# Mutating a nanobody against a DUF4351 domain-containing protein

The target is a DUF4351 domain-containing protein from Chroococcales.

Target sequence: MERGKEIGELRGMERGKEIGVLEKSRDAIKTVLTVRFGEISSEIEEIIGKMTNPTILEELLKLAATANSLAEFRQSLARIQ

Starting nanobody, numbered sequentially along the chain: QVQLVESGGGLVQAGGSLRLSCAASGSISDFAVMGWYRQAPGKQRELVAAIYFGDIIIYADSVKGRFTLSRDNAKNTVYLQMNSLKPEDTAVYYCNVINNGQYWGQGTQVTVSS

Structure prediction before any mutation:
């Protein structure tokens, strides 16, 4: 009874932290791309917004910082799909 | 507008250390990205280390374990401690900042002799 509710609250808190880290990573990628290359397409925003693997998001952040063009970023992003 | 002042480059023997500094006008806690890229002759500019939103720090694989990025918010400065330097680390190192635009320093030469 009380134990089940307490466990659910702890799992909810852990899930909230995971979502927060993912959202920060997605925001960082989008900000870097926007500042470097201008407005990004809704296609790219949607793909980044669906990413749930933090390791992949870290690699995308490296790519956003190093790509020579948005086309280069998009090509690399397509390989991950 | 962001102005960047780089320092700390120079000539060093392999195995040695250098510390690069990049002081920025304005508060670095407001920046989306601040860090270092490098470019060797005939090669593309590549990421070395950068700090992103919320203290996410990324290193190039070639420098992990040898280079350490840190920041001093009170001085609006980011540091790159470079240990165990190799001739392959020879390059011009550029400070990079992203906030409402992208800004680059003029570059500082690092030369590692064998």
């Amino acid at each position: 009874m009380e134990r089940g509710k307490e466990i659910g609250e702890l799992r909810g808190m852990e899930r909230g932290k995971e979502i927060g880290v993912l959202e920060k990573s997605r925001d960082a990628i989008k900000t870097v791309l926007t500042v470097r290359f201008g407005e990004i397409s809704s296609e790219i925003e949607e793909i980044i917004g669906k990413m749930t693997n933090p390791t992949i998001l870290e690699e995308l952040l490296k790519l956003a910082a190093t790509a020579n063009s948005l086309a280069e970023f998009r090509q690399s992003l397509a390989r991950i799909q | 507008q962001v102005q960047l002042v780089e320092s700390g480059g120079g000539l060093v023997q392999a195995g040695g250390s250098l510390r690069l500094s990049c002081a920025a006008s304005g508060s670095i806690s407001d920046f989306a990205v601040m860090g270092w890229y490098r470019q060797a002759p005939g090669k593309q500019r590549e990421l070395v280390a950068a700090i992103y939103f919320g203290d996410i720090i990324i290193y190039a694989d070639s420098v992990k374990g040898r280079f350490t990025l840190s920041r001093d918010n009170a001085k609006n400065t980011v540091y790159l401690q470079m240990n165990s330097l190799k001739p392959e680390d020879t390059a011009v190192y550029y400070c990079n900042v992203i906030n409402n635009g992208q800004y680059w320093g003029q570059g500082t030469q690092v030369t590692v002799s064998s």

Every structure and every effect on binding described here is predicted by computation, not measured.

## Trial 1: I58P

If the binder is given I58P, it will likely bind the target worse than the starting design does. Proline in CDR2 restricts the backbone and removes an amide hydrogen, which could disturb the local fold. Neither version settles into a reliable pose, however, so contacts cannot explain the difference.

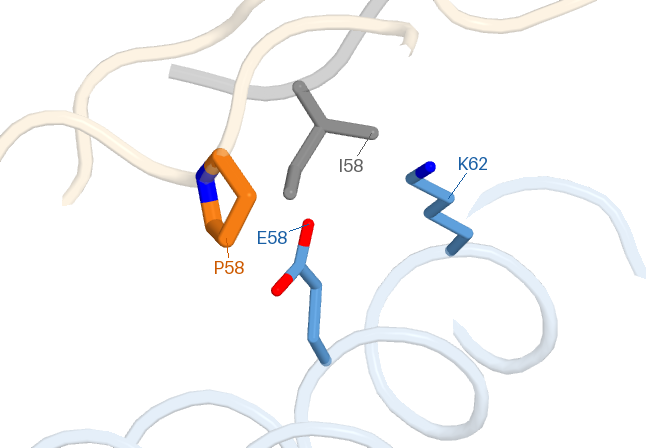
I58P near target E58 and K62, with the old side chain in gray, the new one in orange and the target's residues in blue. In every panel, a dashed line is a polar contact in that particular model; the description keeps to bonds found in a majority of the models.

## Trial 2: I98D

If I98D is introduced into the starting design, binding is predicted to weaken. A hydrophobic CDR3 residue becomes a short, charged one that is costly to bury. The binder's placement remains uncertain, so that cost is only a possible explanation.

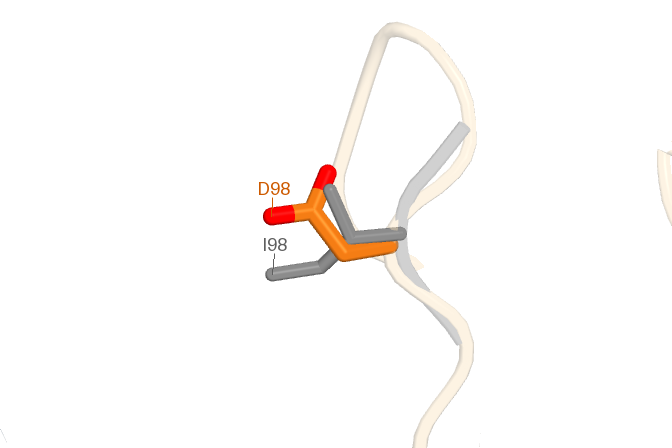
I98D, with the old binder laid onto the new pose and no target residue close enough to draw.

## Trial 3: I98N

Under I98N, predicted affinity goes down relative to the starting design. Asparagine is about the size of aspartate but neutral, so charge alone seems not to be the difficulty. Again there is no dependable pose to interpret.

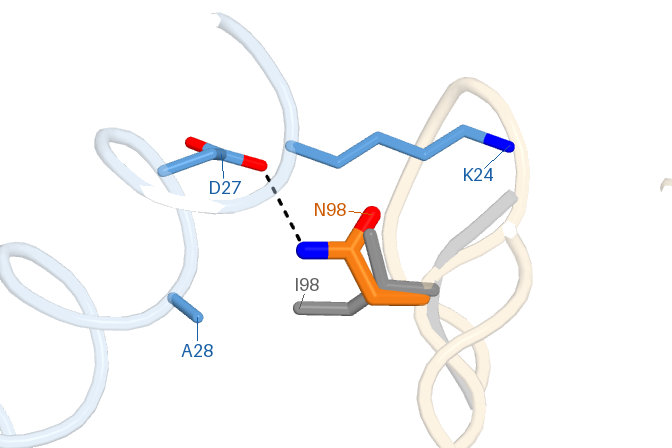
I98N near target K24, D27 and A28, with the old binder laid onto the new pose.

## Trial 4: I98Q

Relative to the starting design, I98Q seems to disfavor complex formation in the model. Glutamine reaches farther than asparagine, but its tip is still polar and the pose stays unresolved. The pattern suggests that polar groups suit binder position 98 poorly.

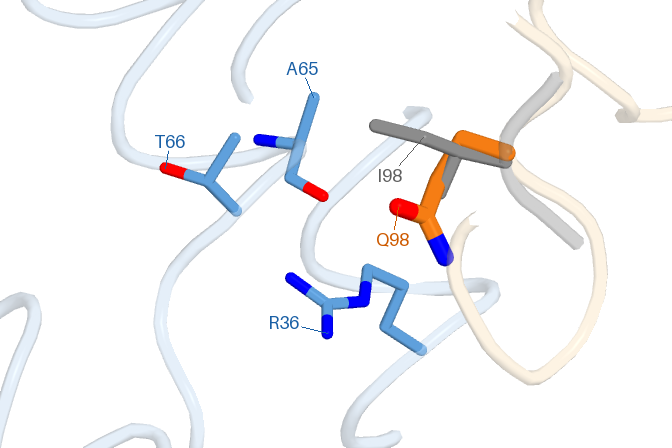
I98Q near target R36, A65 and T66, with the old binder laid onto the new pose.

## Trial 5: I98M

Once the I98M variant is considered, binding is expected to increase greatly relative to the starting design. A credible pose emerges, with binder M98 resting against V32, V35 and R36 on a target helix.

Methionine has roughly the reach of glutamine but is nonpolar, and it is longer and more flexible than the branched isoleucine. That combination plausibly lets it fit against the valines and the hydrocarbon part of the arginine. This becomes the best design so far.

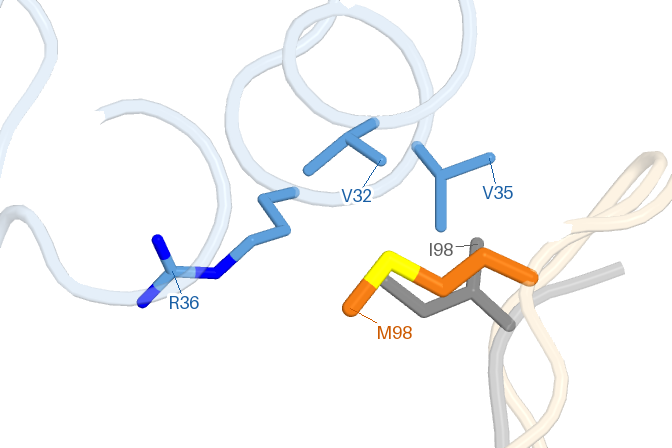
I98M beside target V32, V35 and R36.

## Trial 6: Y52F

If the I98M binder is given Y52F, it will likely bind the target worse. In CDR2, Y52 lies against target K24, D27 and A28, whereas F52 contacts A28, V32 and L61. Binder V33 also loses its packing on target A28 and V32, and binder D55 its packing on target K24.

Without the hydroxyl, the ring appears to move toward more hydrophobic surroundings at its neighbors' expense. Tyrosine stays.

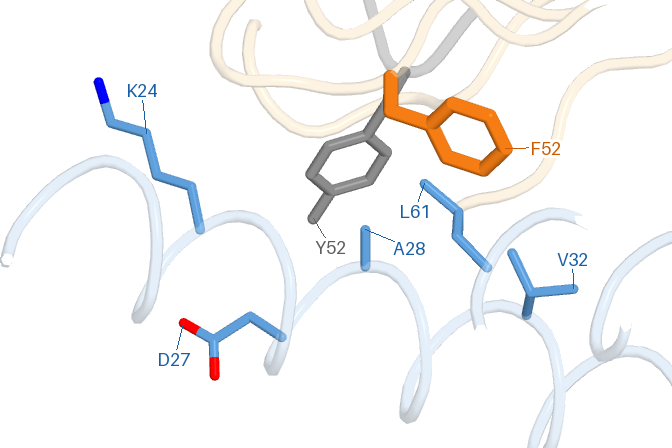
Y52F among target K24, D27, A28, V32 and L61.

## Trial 7: M98F/G101S

If M98F/G101S is introduced into the best design so far, binding is predicted to weaken sharply. Before these CDR3 mutations, M98 nestles against target V32, V35 and R36, while G101 just grazes target V35. Afterward the binder has no reliable pose.

A rigid ring may not fit where methionine does, or serine may restrict a backbone that needs glycine's freedom. The trial cannot separate these possibilities, and neither mutation is kept.

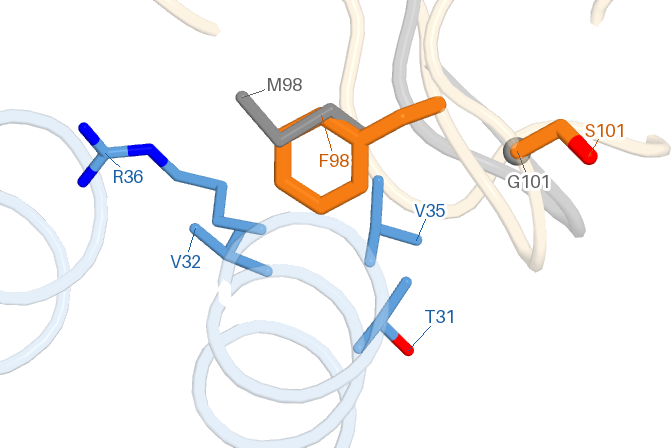
M98F/G101S near target T31, V32, V35 and R36, with the variant laid onto the earlier design's pose.

## Trial 8: D55E

Under D55E, predicted affinity goes down. Both acids at this CDR2 position lie against target K24 and form a salt bridge with it, so the differences arise elsewhere. Binder Y37 gains contact with target A65, and binder Y52 leaves K24 while gaining target V32 and L61. Binder V33 loses target A28 and V32.

The extra methylene may preserve the charge pair only by shifting the surrounding interface, much as Y52F does. Aspartate stays.

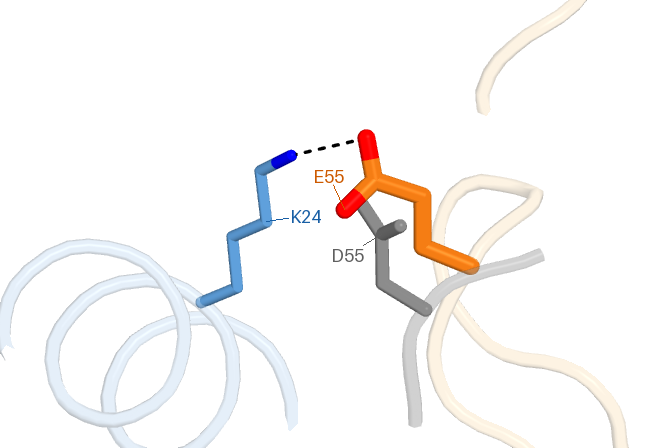
D55E beside target K24.

## Trial 9: D55G

Relative to the best design so far, D55G seems to strongly disfavor formation of the modelled complex. Glycine removes the side chain that pairs with target K24, and the pose becomes uncertain. Together with D55E, this suggests that both the charge and its placement matter, though added loop flexibility could contribute. D55G is discarded.

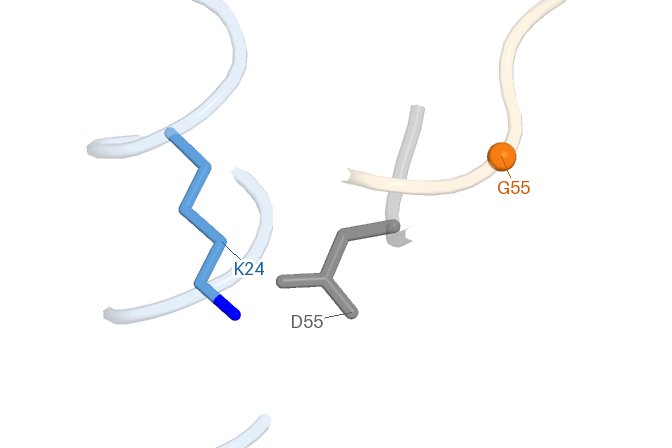
D55G beside target K24.

## Trial 10: I56E/N99F

Once the I56E/N99F variant is considered, binding is expected to increase relative to the best design so far. In CDR2, I56 contacts target K24 and S25, while E56 gives up S25 and adds a salt bridge to K24. In CDR3, position 99 only brushes target T31 and V35 with either side chain.

Elsewhere, binder Y52 gains a hydrogen bond to target S25 and contact with target L61. Binder Y37 trades its hydrogen bond to the backbone of target A65 for packing, and binder D55 loses its packing on K24 but keeps its salt bridge.

The new charge pair is a tempting explanation, but this trial cannot assign credit to either mutation. Both are carried forward, making I56E/I98M/N99F the best design so far.

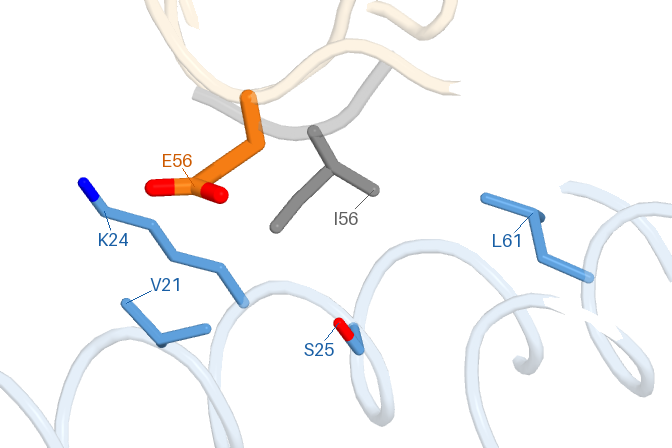
I56E near target V21, K24, S25 and L61.

## Trial 11: G101K

If the binder is given G101K, it will likely bind the target about as well as before. Glycine and lysine both make only glancing contact with target V35. This CDR3 position probably sits at the rim, where a long, charged side chain can remain in solvent. With no clear gain, glycine stays.

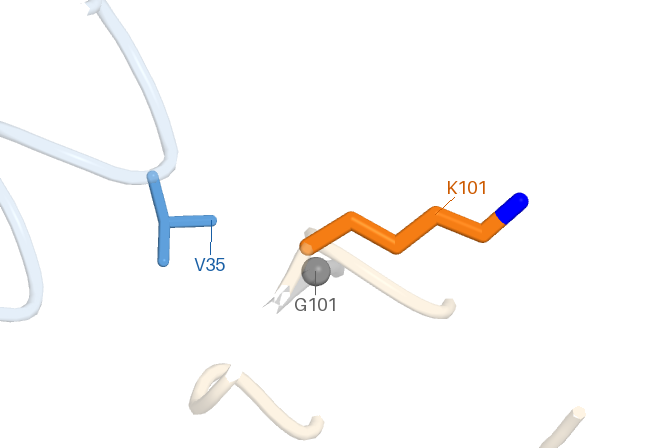
G101K beside target V35.

## Trial 12: Y52F

If Y52F is introduced into the I56E/I98M/N99F binder, binding is predicted to weaken sharply. Here Y52 contacts target K24, S25, A28 and L61 and hydrogen-bonds to S25. Phenylalanine cannot make that bond, and the variant has no dependable pose.

The penalty is larger than in trial 6, perhaps because the hydroxyl now has a hydrogen-bond partner. Tyrosine is retained.

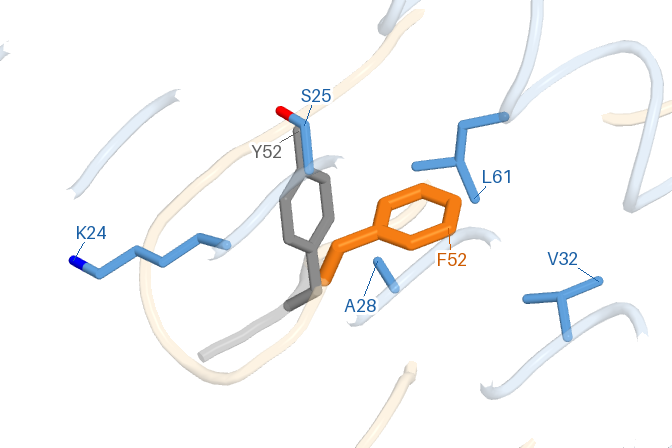
Y52F near target K24, S25, A28, V32 and L61, with the variant laid onto the earlier design's pose.

## Trial 13: F99W/G101K

Under F99W/G101K, predicted affinity holds roughly steady. Like phenylalanine, W99 only skims target T31 and V35, and K101 remains on the fringe of V35. Since G101K alone makes little difference, the larger ring also appears to be tolerated without adding useful contact. Neither mutation is kept.

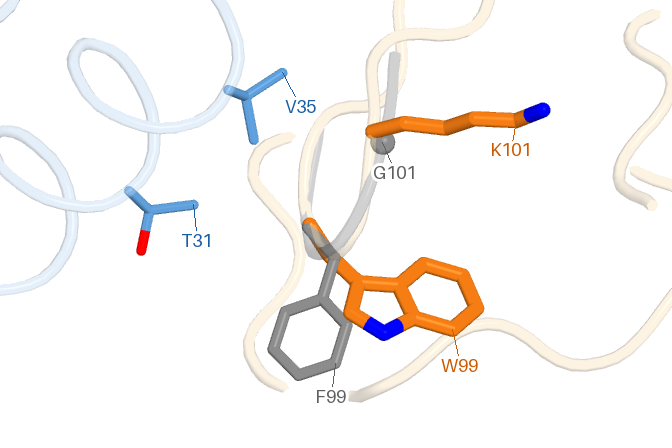
F99W/G101K near target T31 and V35.

## Trial 14: V33D

Relative to the best design so far, V33D seems to strongly disfavor formation of the modelled complex. V33 in CDR1 sits against target A28 and V32, and with aspartate no credible pose remains. These nonpolar target side chains cannot compensate a carboxylate for the water it would lose on burial, which may account for the drop. Valine stays.

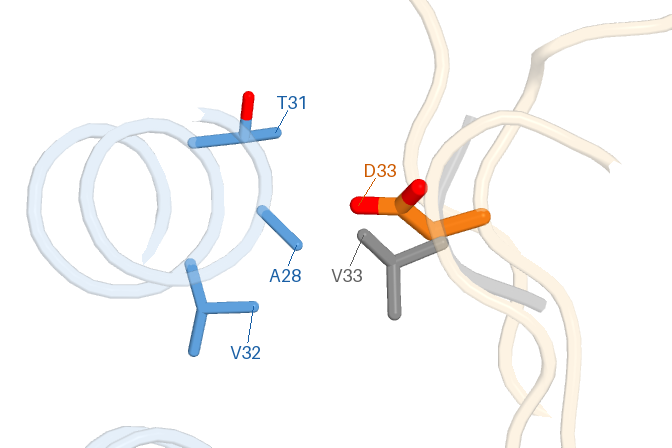
V33D near target A28, T31 and V32, with the variant laid onto the earlier design's pose.

## Trial 15: Y59W

Once the Y59W variant is considered, binding is expected to stay about level with the best design so far. This CDR2 residue hydrogen-bonds to target K62 through its backbone both before and after the mutation. A backbone interaction can survive a change of ring, which probably explains the indifference. Y59W is not adopted.

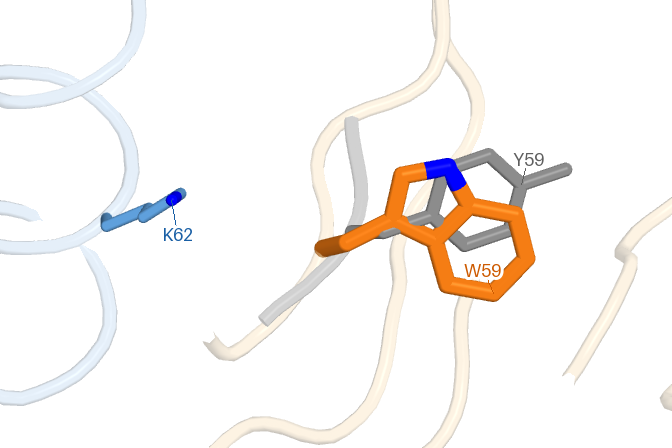
Y59W beside target K62.

## Trial 16: D55K/I58V

If the binder is given D55K/I58V, it will likely bind the target far worse. Beforehand, binder D55 forms a salt bridge with target K24, and binder I58 lies against target E58 and L61. The variant has no reliable pose.

Lysine would put a positive charge opposite K24, while valine shortens a packing side chain. The charge reversal is a natural suspect given D55G, but neither CDR2 mutation is tested alone. Both are dropped.

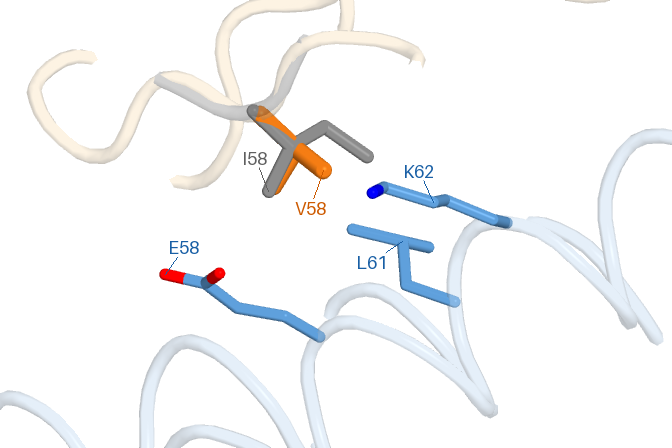
I58V near target E58, L61 and K62, with the variant laid onto the earlier design's pose.

## Trial 17: V33Q

If V33Q is introduced into the binder, binding is predicted to weaken sharply. Valine's fit against target A28 and V32 gives way to an uncertain pose. Glutamine is neutral, so charge cannot be the whole story at this position. The site appears to prefer a compact, nonpolar side chain, and valine is kept.

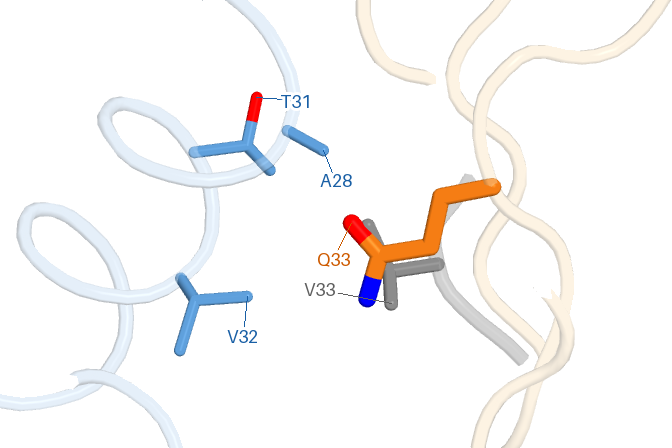
V33Q near target A28, T31 and V32.

## Trial 18: E56I

Under E56I, predicted affinity goes up. The restored isoleucine still lies against target K24, although the salt bridge from position 56 disappears. Binder V33 gains target T31, binder Y37 returns from packing on target A65 to hydrogen-bonding with its backbone, and binder L47 moves from target K62 to T66. Binder Y52 loses its hydrogen bond to target S25.

With binder D55 already paired to K24, a second acid may not repay the cost of shedding water. The reversion is kept, and it also isolates N99F, now the only difference from the trial 5 design. The predicted gain in trial 10 therefore traces to N99F, although the faint contacts at position 99 do not explain why.

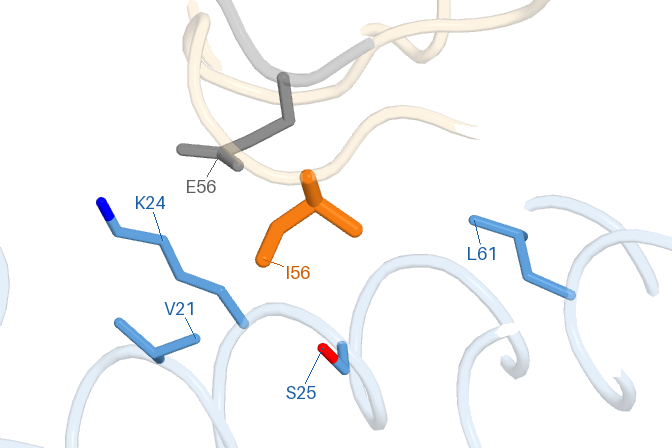
E56I near target V21, K24, S25 and L61.

## The best design overall

The best design carries I98M/N99F. It is predicted to bind far better than the starting nanobody, with moderate confidence in the modelled interface.

Final sequence: QVQLVESGGGLVQAGGSLRLSCAASGSISDFAVMGWYRQAPGKQRELVAAIYFGDIIIYADSVKGRFTLSRDNAKNTVYLQMNSLKPEDTAVYYCNVMFNGQYWGQGTQVTVSS

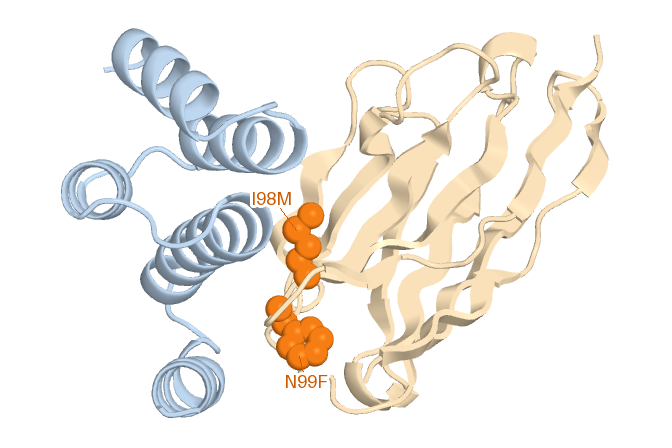
The whole final complex, with the target in pale blue, the binder in pale orange and the I98M/N99F side chains as orange spheres.

## What this target wants from a binder

The predictions favor nonpolar contact along the target's helical surface. Binder position 98 does best with flexible methionine against target V32, V35 and R36, and position 33 with compact valine against target A28, T31 and V32. At the edge, binder position 99 favors phenylalanine over asparagine, and tryptophan appears comparable.

Around target K24, the predictions favor one short acid, binder D55, with binder F53 and I56 packing alongside. Binder position 52 prefers tyrosine, which in the final model contacts target K24, D27 and A28 and hydrogen-bonds to D27.

Binder I58 covers target E58, L61 and K62. The framework adds contacts that no mutation tests: binder Y37 bonds to the backbone of target A65, binder L47 meets target T66, and binder D61 and K64 form salt bridges with target K62 and E58, respectively.

Binder positions 59 and 101 tolerate tryptophan and lysine, respectively, without clear benefit. The predictions argue against polar side chains at binder positions 33 and 98, proline at 58, removing the hydroxyl at 52, lengthening or removing the acid at 55, and adding a second acid at 56.